Side-chain changes in a minibinder for a Vitis riparia pentatricopeptide repeat protein

The target is the pentatricopeptide repeat-containing protein At3g13160, mitochondrial-like, from Vitis riparia.

Target sequence, possibly a single domain: MGSLDSALSVLDEMEKVGLEPDLITFNTLLNAFYQNGSYADGEKIWDLMKKNNVVPNVRSYNAKLRGVISENRMSEAVELIDEMKTSGIKPDVFTLNSLMKGFCNAGNLEEAKRWYSEIARNELPPVRATYMTLIPFLVEKGDFEMATELCKEVCSRRWLIEPALLQQVLEGWLKSQKLKKQLSLWNWQS

Starting binder: SREEMKKELKRLKKEEWRRQKDVIRKFGMGEKGELSEEEKKEVADEAKELIKLLKKIVELERKI

All structures and binding outcomes here are computed predictions, with no affinity measurements behind them.

Round 1 makes Lys21Val and Phe27Leu in the binder's first helix, where Lys21 rests on target Cys155 and Phe27 on target Leu170 and Trp173. Predicted affinity increases, and this becomes the working design. Val21 only grazes Cys155, while Leu27 keeps Trp173 and adds a backbone hydrogen bond to it. A less bulky residue at 27 may let the helix settle closer, though either change could be responsible.

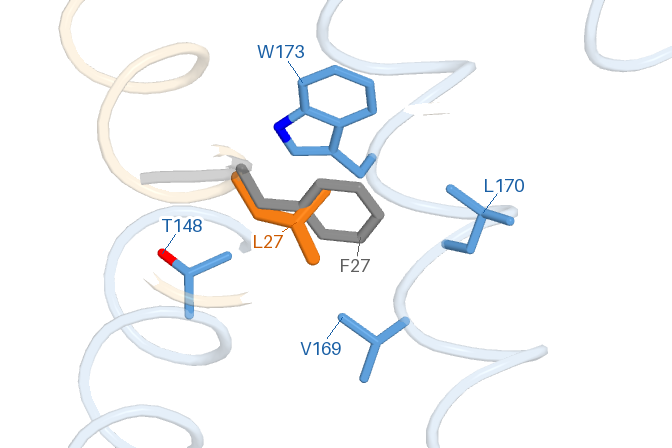
Phe27Leu near target Leu170 and Trp173, with the old side chain gray, the new one orange and target residues blue. These views use one predicted model apiece and draw its polar contacts as dashes; the text goes by what most predictions agree on, which may be fewer bonds.

Round 2 introduces Trp17Phe and Val43Thr. Trp17 touches target Cys155 and Arg158, and Val43, in the second helix, touches target Trp173. The pair is expected to enhance affinity and is kept. Phe17 has no stable contact, Thr43 stays on Trp173, and the backbone bond from Leu27 disappears. Binder Ala47 and Lys48 gain target Leu174, and Leu50 gains target Leu170, so the benefit may come from better seating of the second helix.

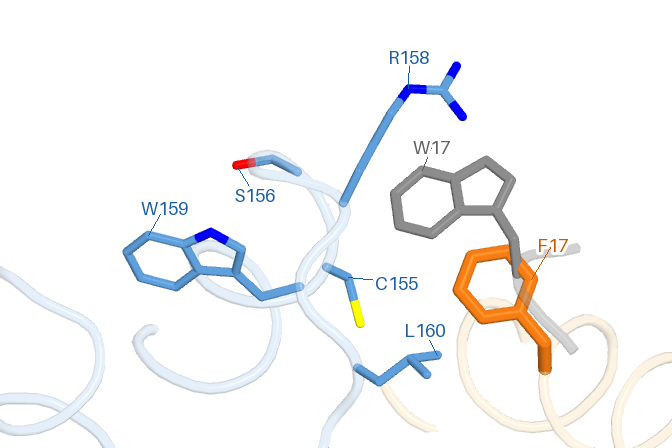
Trp17Phe near target Cys155, Arg158 and Leu160.

Round 3 tests Phe17Gln and Gln20Leu. Phe17 lacks a lasting partner, whereas Gln20 lies against target Cys155, Ile161 and Leu166. The predicted effect is strongly negative, and both are dropped. No reliable bound arrangement emerges, so contacts cannot show whether the lost ring or the lost amide matters more.

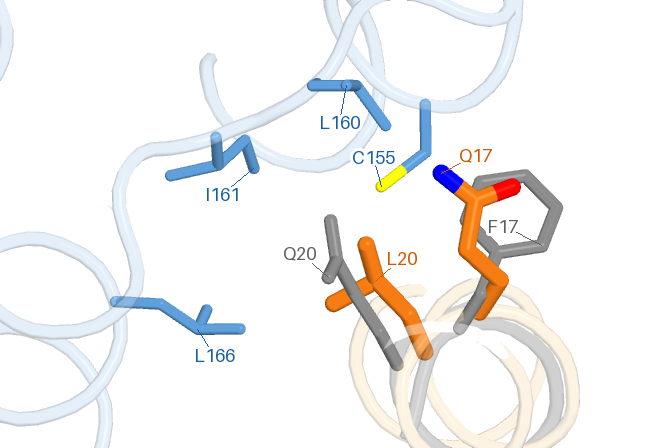
Gln20Leu and Phe17Gln with target Cys155, Leu160, Ile161 and Leu166.

Round 4 combines Thr43Leu and Ala44Ile. Thr43 meets target Trp173, and Ala44 brushes it and target Leu174. Predicted affinity is essentially unchanged, and the working design stands. Leu43 holds Trp173 and Ile44 covers both residues, but binder Ile51 leaves target Gln167, perhaps offsetting the added hydrophobic contact.

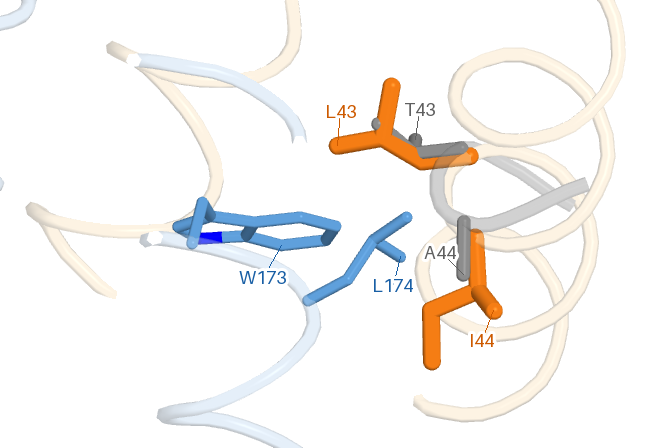
Ala44Ile and Thr43Leu beside target Trp173 and Leu174.

Round 5 makes Glu31Phe and Thr43His. Glu31 lies on target Phe144 and Glu145 and hydrogen-bonds to target Trp173, which Thr43 also touches. These changes are predicted to be very harmful and are discarded. The complex cannot be modelled with confidence. Phenylalanine cannot replace the carboxylate's hydrogen bond, and two new rings might crowd Trp173.

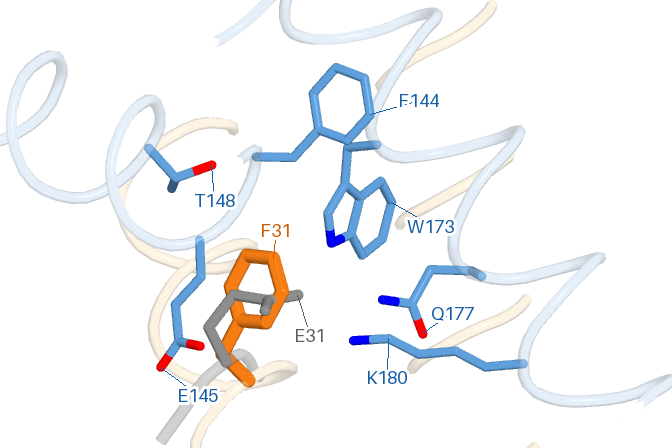
Glu31Phe among target Phe144, Glu145, Trp173 and Lys180.

Round 6 brings Lys32Val and Val58Trp. Lys32 forms a salt bridge with target Glu149, close to the like-charged target Lys152, and Val58 skims target Pro163. Predicted affinity decreases sharply, so neither is retained. Val32 touches target Glu145, and Trp58 finds no consistent partner. Losing the salt bridge while adding an unengaged hydrophobic ring is a plausible cause.

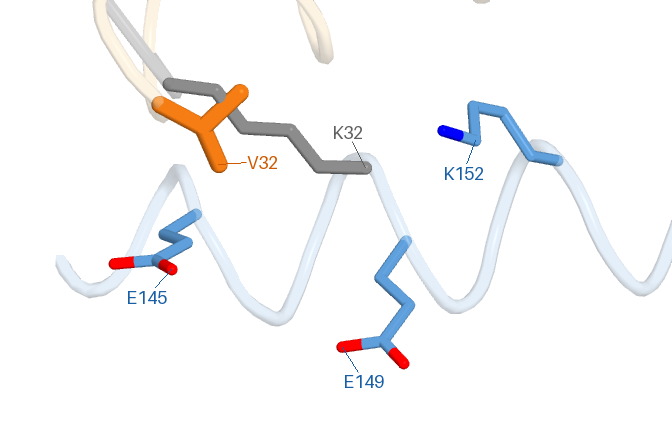
Lys32Val near target Glu145, Glu149 and Lys152.

Round 7 pairs Gly28Ala with Glu31Pro. Gly28 makes slight contact with target Thr148, and Glu31 engages target Phe144, Glu145 and Trp173. The pair is expected to reduce affinity and is set aside. Ala28 reaches target Lys152, but Pro31 keeps only Glu145. The missing hydrogen bond to Trp173 probably matters, and proline may also strain the helix.

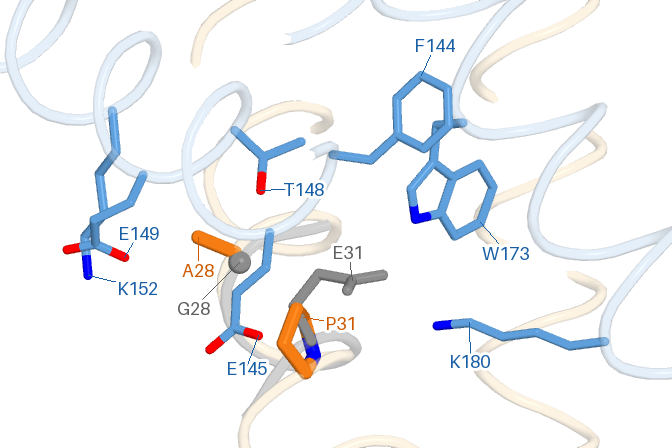
Glu31Pro and Gly28Ala near target Glu145, Lys152 and Trp173.

Round 8 makes Glu16Gln and Leu27Met. Glu16 hardly reaches target Leu166, while Leu27 sits on target Thr148 and Trp173. The predicted effect is positive, and both enter the working design. Met27 adds target Leu170, and Gln16 lies on target Leu160 and Leu166 and hydrogen-bonds to the backbone of target Ile161. Along this same target loop, binder Lys13 gains Leu160, Phe17 gains Trp159, and Gln20 bonds to the Trp159 backbone, although Gln20 and Ile24 leave Leu166. An amide can donate hydrogen bonds where a carboxylate cannot, and flexible methionine may fill its site better, but their contributions are not separated.

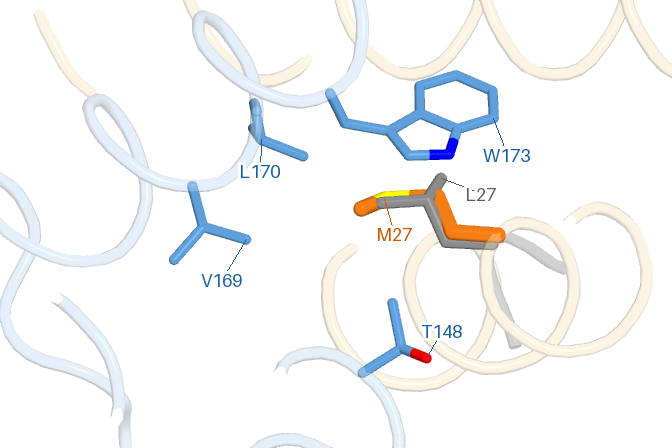
Leu27Met among target Thr148, Leu170 and Trp173.

Round 9 tests Ala44Tyr and Leu50Asn. Ala44 is at the fringe of target Trp173 and Leu174, and Leu50 covers target Leu166 and Leu170. A large fall in affinity is predicted, and the pair is rejected. The binder shifts, with Tyr44 hydrogen-bonding to target Gln167 and Glu171 and Asn50 merely brushing target Pro163. Binder Lys13 and Gln16 lose loop contacts. The new polar bonds apparently cannot repay these losses and the removal of leucine from a hydrophobic patch.

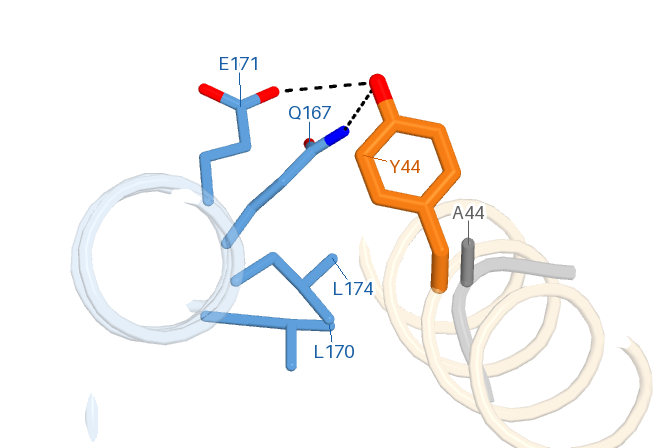
Ala44Tyr near target Gln167, Leu170 and Glu171, with the old binder overlaid on the new pose.

Round 10 introduces Ala47Tyr and Leu54Arg. Ala47 faces target Leu174, and Leu54 contacts target Pro163, Leu166 and Gln167. The predicted effect is severely negative, and neither is adopted. No dependable binding mode is found. Tyrosine may be too large for the gap between helices, or arginine too polar for a largely hydrophobic site.

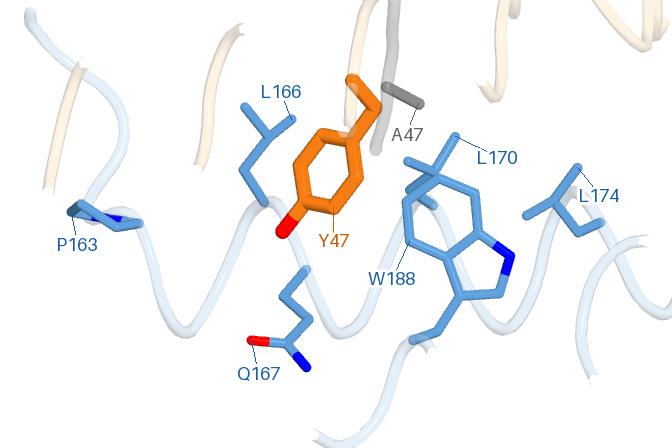
Ala47Tyr near target Leu170 and Leu174.

Round 11 makes Ala44Asn and Leu54Ala, altering the light touch of Ala44 on target Trp173 and Leu174 and the hold of Leu54 on target Pro163, Leu166 and Gln167. The pair is predicted to be harmless but no improvement, and is not kept. Asn44 meets Leu174, and Ala54 retains only Pro163. Binder Gln16 and Val58 also close onto Pro163, which may compensate for the smaller side chain.

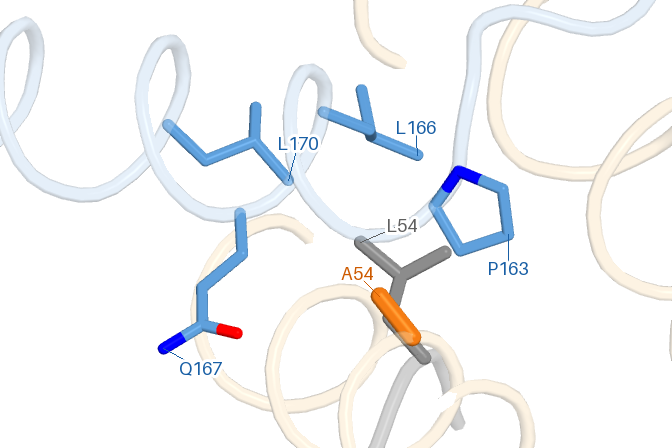
Leu54Ala near target Pro163, Leu166 and Gln167.

Round 12 combines Ile24Met and Leu54Val. Ile24 lies on target Cys151 and Lys152, and Leu54 on target Pro163, Leu166 and Gln167. Predicted affinity stays about level, leaving the working design as it is. Met24 keeps Cys151, and Val54 keeps Pro163 and Leu166, suggesting that these hydrophobic contacts matter more than those with Lys152 and Gln167.

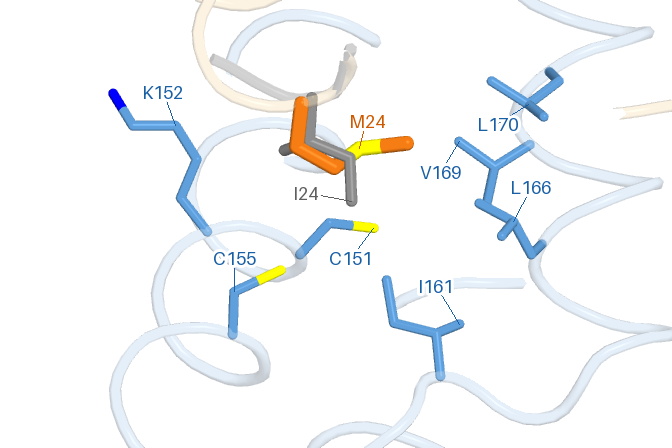
Ile24Met near target Cys151, Lys152 and Cys155.

Round 13 joins Thr43Leu, where threonine touches target Trp173, with Leu54Ala, where leucine spans target Pro163, Leu166 and Gln167. Together they are expected to reduce affinity greatly and are discarded. Leu43 moves to target Leu170, Ala54 keeps only Pro163, and binder Lys13 and Gln16 lose loop contacts. Each change was tolerated alongside a substitution at 44, so their effects seem to depend on their neighbours.

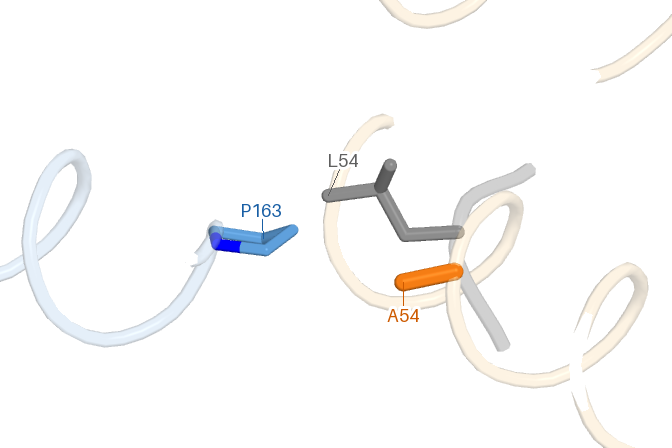
Leu54Ala beside target Pro163, with the old binder overlaid on the new pose.

Round 14 makes Gln16Met and Met27Tyr. Gln16 touches target Leu160 and Leu166 and bonds to the target Ile161 backbone, while Met27 contacts target Thr148, Leu170 and Trp173. Predicted affinity decreases steeply, and the glutamine and methionine stay. Met16 moves to target Pro163, and Tyr27 hydrogen-bonds to Trp173 but loses Leu170. Binder Lys13, Phe17 and Gln20 give up contacts with the target loop, the likely source of the cost.

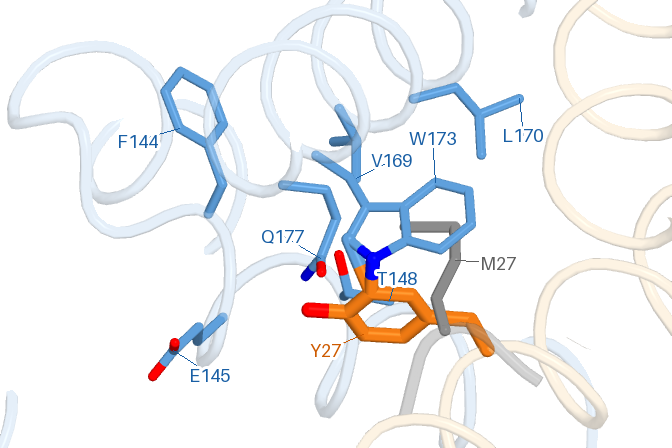
Met27Tyr among target Thr148, Leu170 and Trp173.

Round 15 tests Gln16Val and Ile51Trp. Gln16 engages target Leu160, Ile161 and Leu166, and Ile51 rests on target Gln167 and Leu170. The predicted effect is neutral, and the pair is not carried forward. In a shifted pose, Val16 just grazes Leu160, while Trp51 bonds to the target Pro163 backbone and lies against Pro163, Gln167 and target Trp188. Binder Glu31 loses its links to target Trp173 and Lys180. The indole's contacts may balance the losses, so Gln16 is not indispensable in every setting.

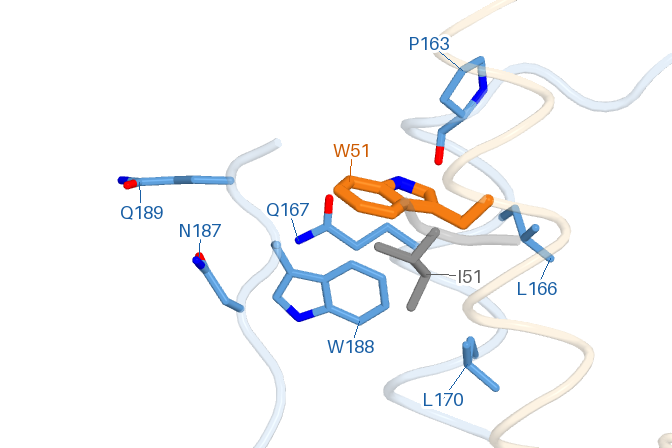
Ile51Trp near target Pro163, Gln167 and Trp188.

Round 16 introduces Gln20Ile and Met27Phe. Gln20 touches target Cys155, Leu160 and Ile161 and bonds to the backbone of target Trp159 and Ile161, while Met27 meets target Thr148, Leu170 and Trp173. The pair is predicted to be very harmful and is dropped. Phe27 keeps the same partners, but Ile20 contacts only Cys155 and target Leu166, and binder Gln16 loses its bond to Ile161. As with Leu20 earlier, removing the amide is a likely cause, though neither change was tested alone.

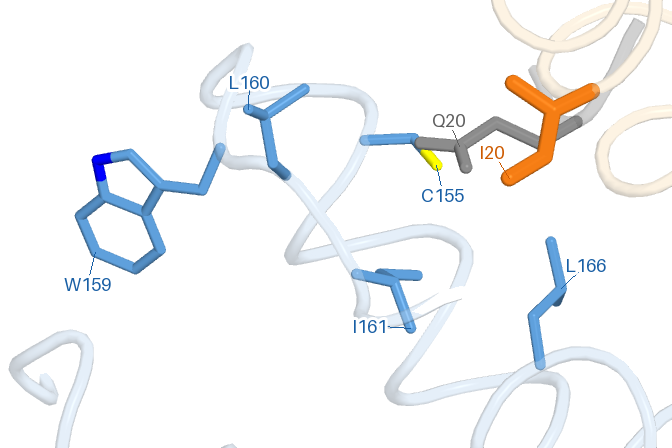
Gln20Ile near target Cys155, Trp159, Ile161 and Leu166.

The best design overall comes from round 8 and carries Glu16Gln, Trp17Phe, Lys21Val, Phe27Met and Val43Thr. Its predicted affinity is far above that of the starting binder, and its interface is modelled with confidence.

Final binder: SREEMKKELKRLKKEQFRRQVDVIRKMGMGEKGELSEEEKKETADEAKELIKLLKKIVELERKI

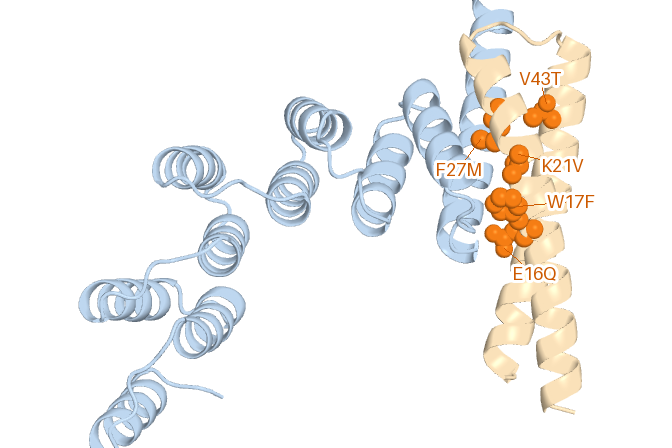
The final complex, with the target pale blue, the binder pale orange and side chains that differ from the start as orange spheres.

Against this target, the predictions favor glutamines at binder positions 16 and 20, hydrogen-bonding to the backbone of the target's Trp159 to Ile161 loop, with Lys13 and Phe17 lying against it. They favor a hydrophobic middle, with isoleucine or methionine at 24 on target Cys151, methionine at 27 between target Thr148, Leu170 and Trp173, and binder Leu50, Ile51 and Leu54 over target Pro163, Leu166 and Leu170. Small residues suit 43 and 47, beside target Trp173 and Leu174. At the polar edge, they favor binder Glu31 for target Trp173, Gln177 and Lys180, and binder Lys32 for target Glu149.

Because changes came in pairs, the cautions are inferences. The predictions disfavor aliphatic residues at 20, aromatic rings at 27 or 47, loss of the charges at 31 or 32, a polar residue at 50, and arginine at 54. Above all, they disfavor giving up the hold on the target loop, a loss that recurs among the largest predicted falls in affinity.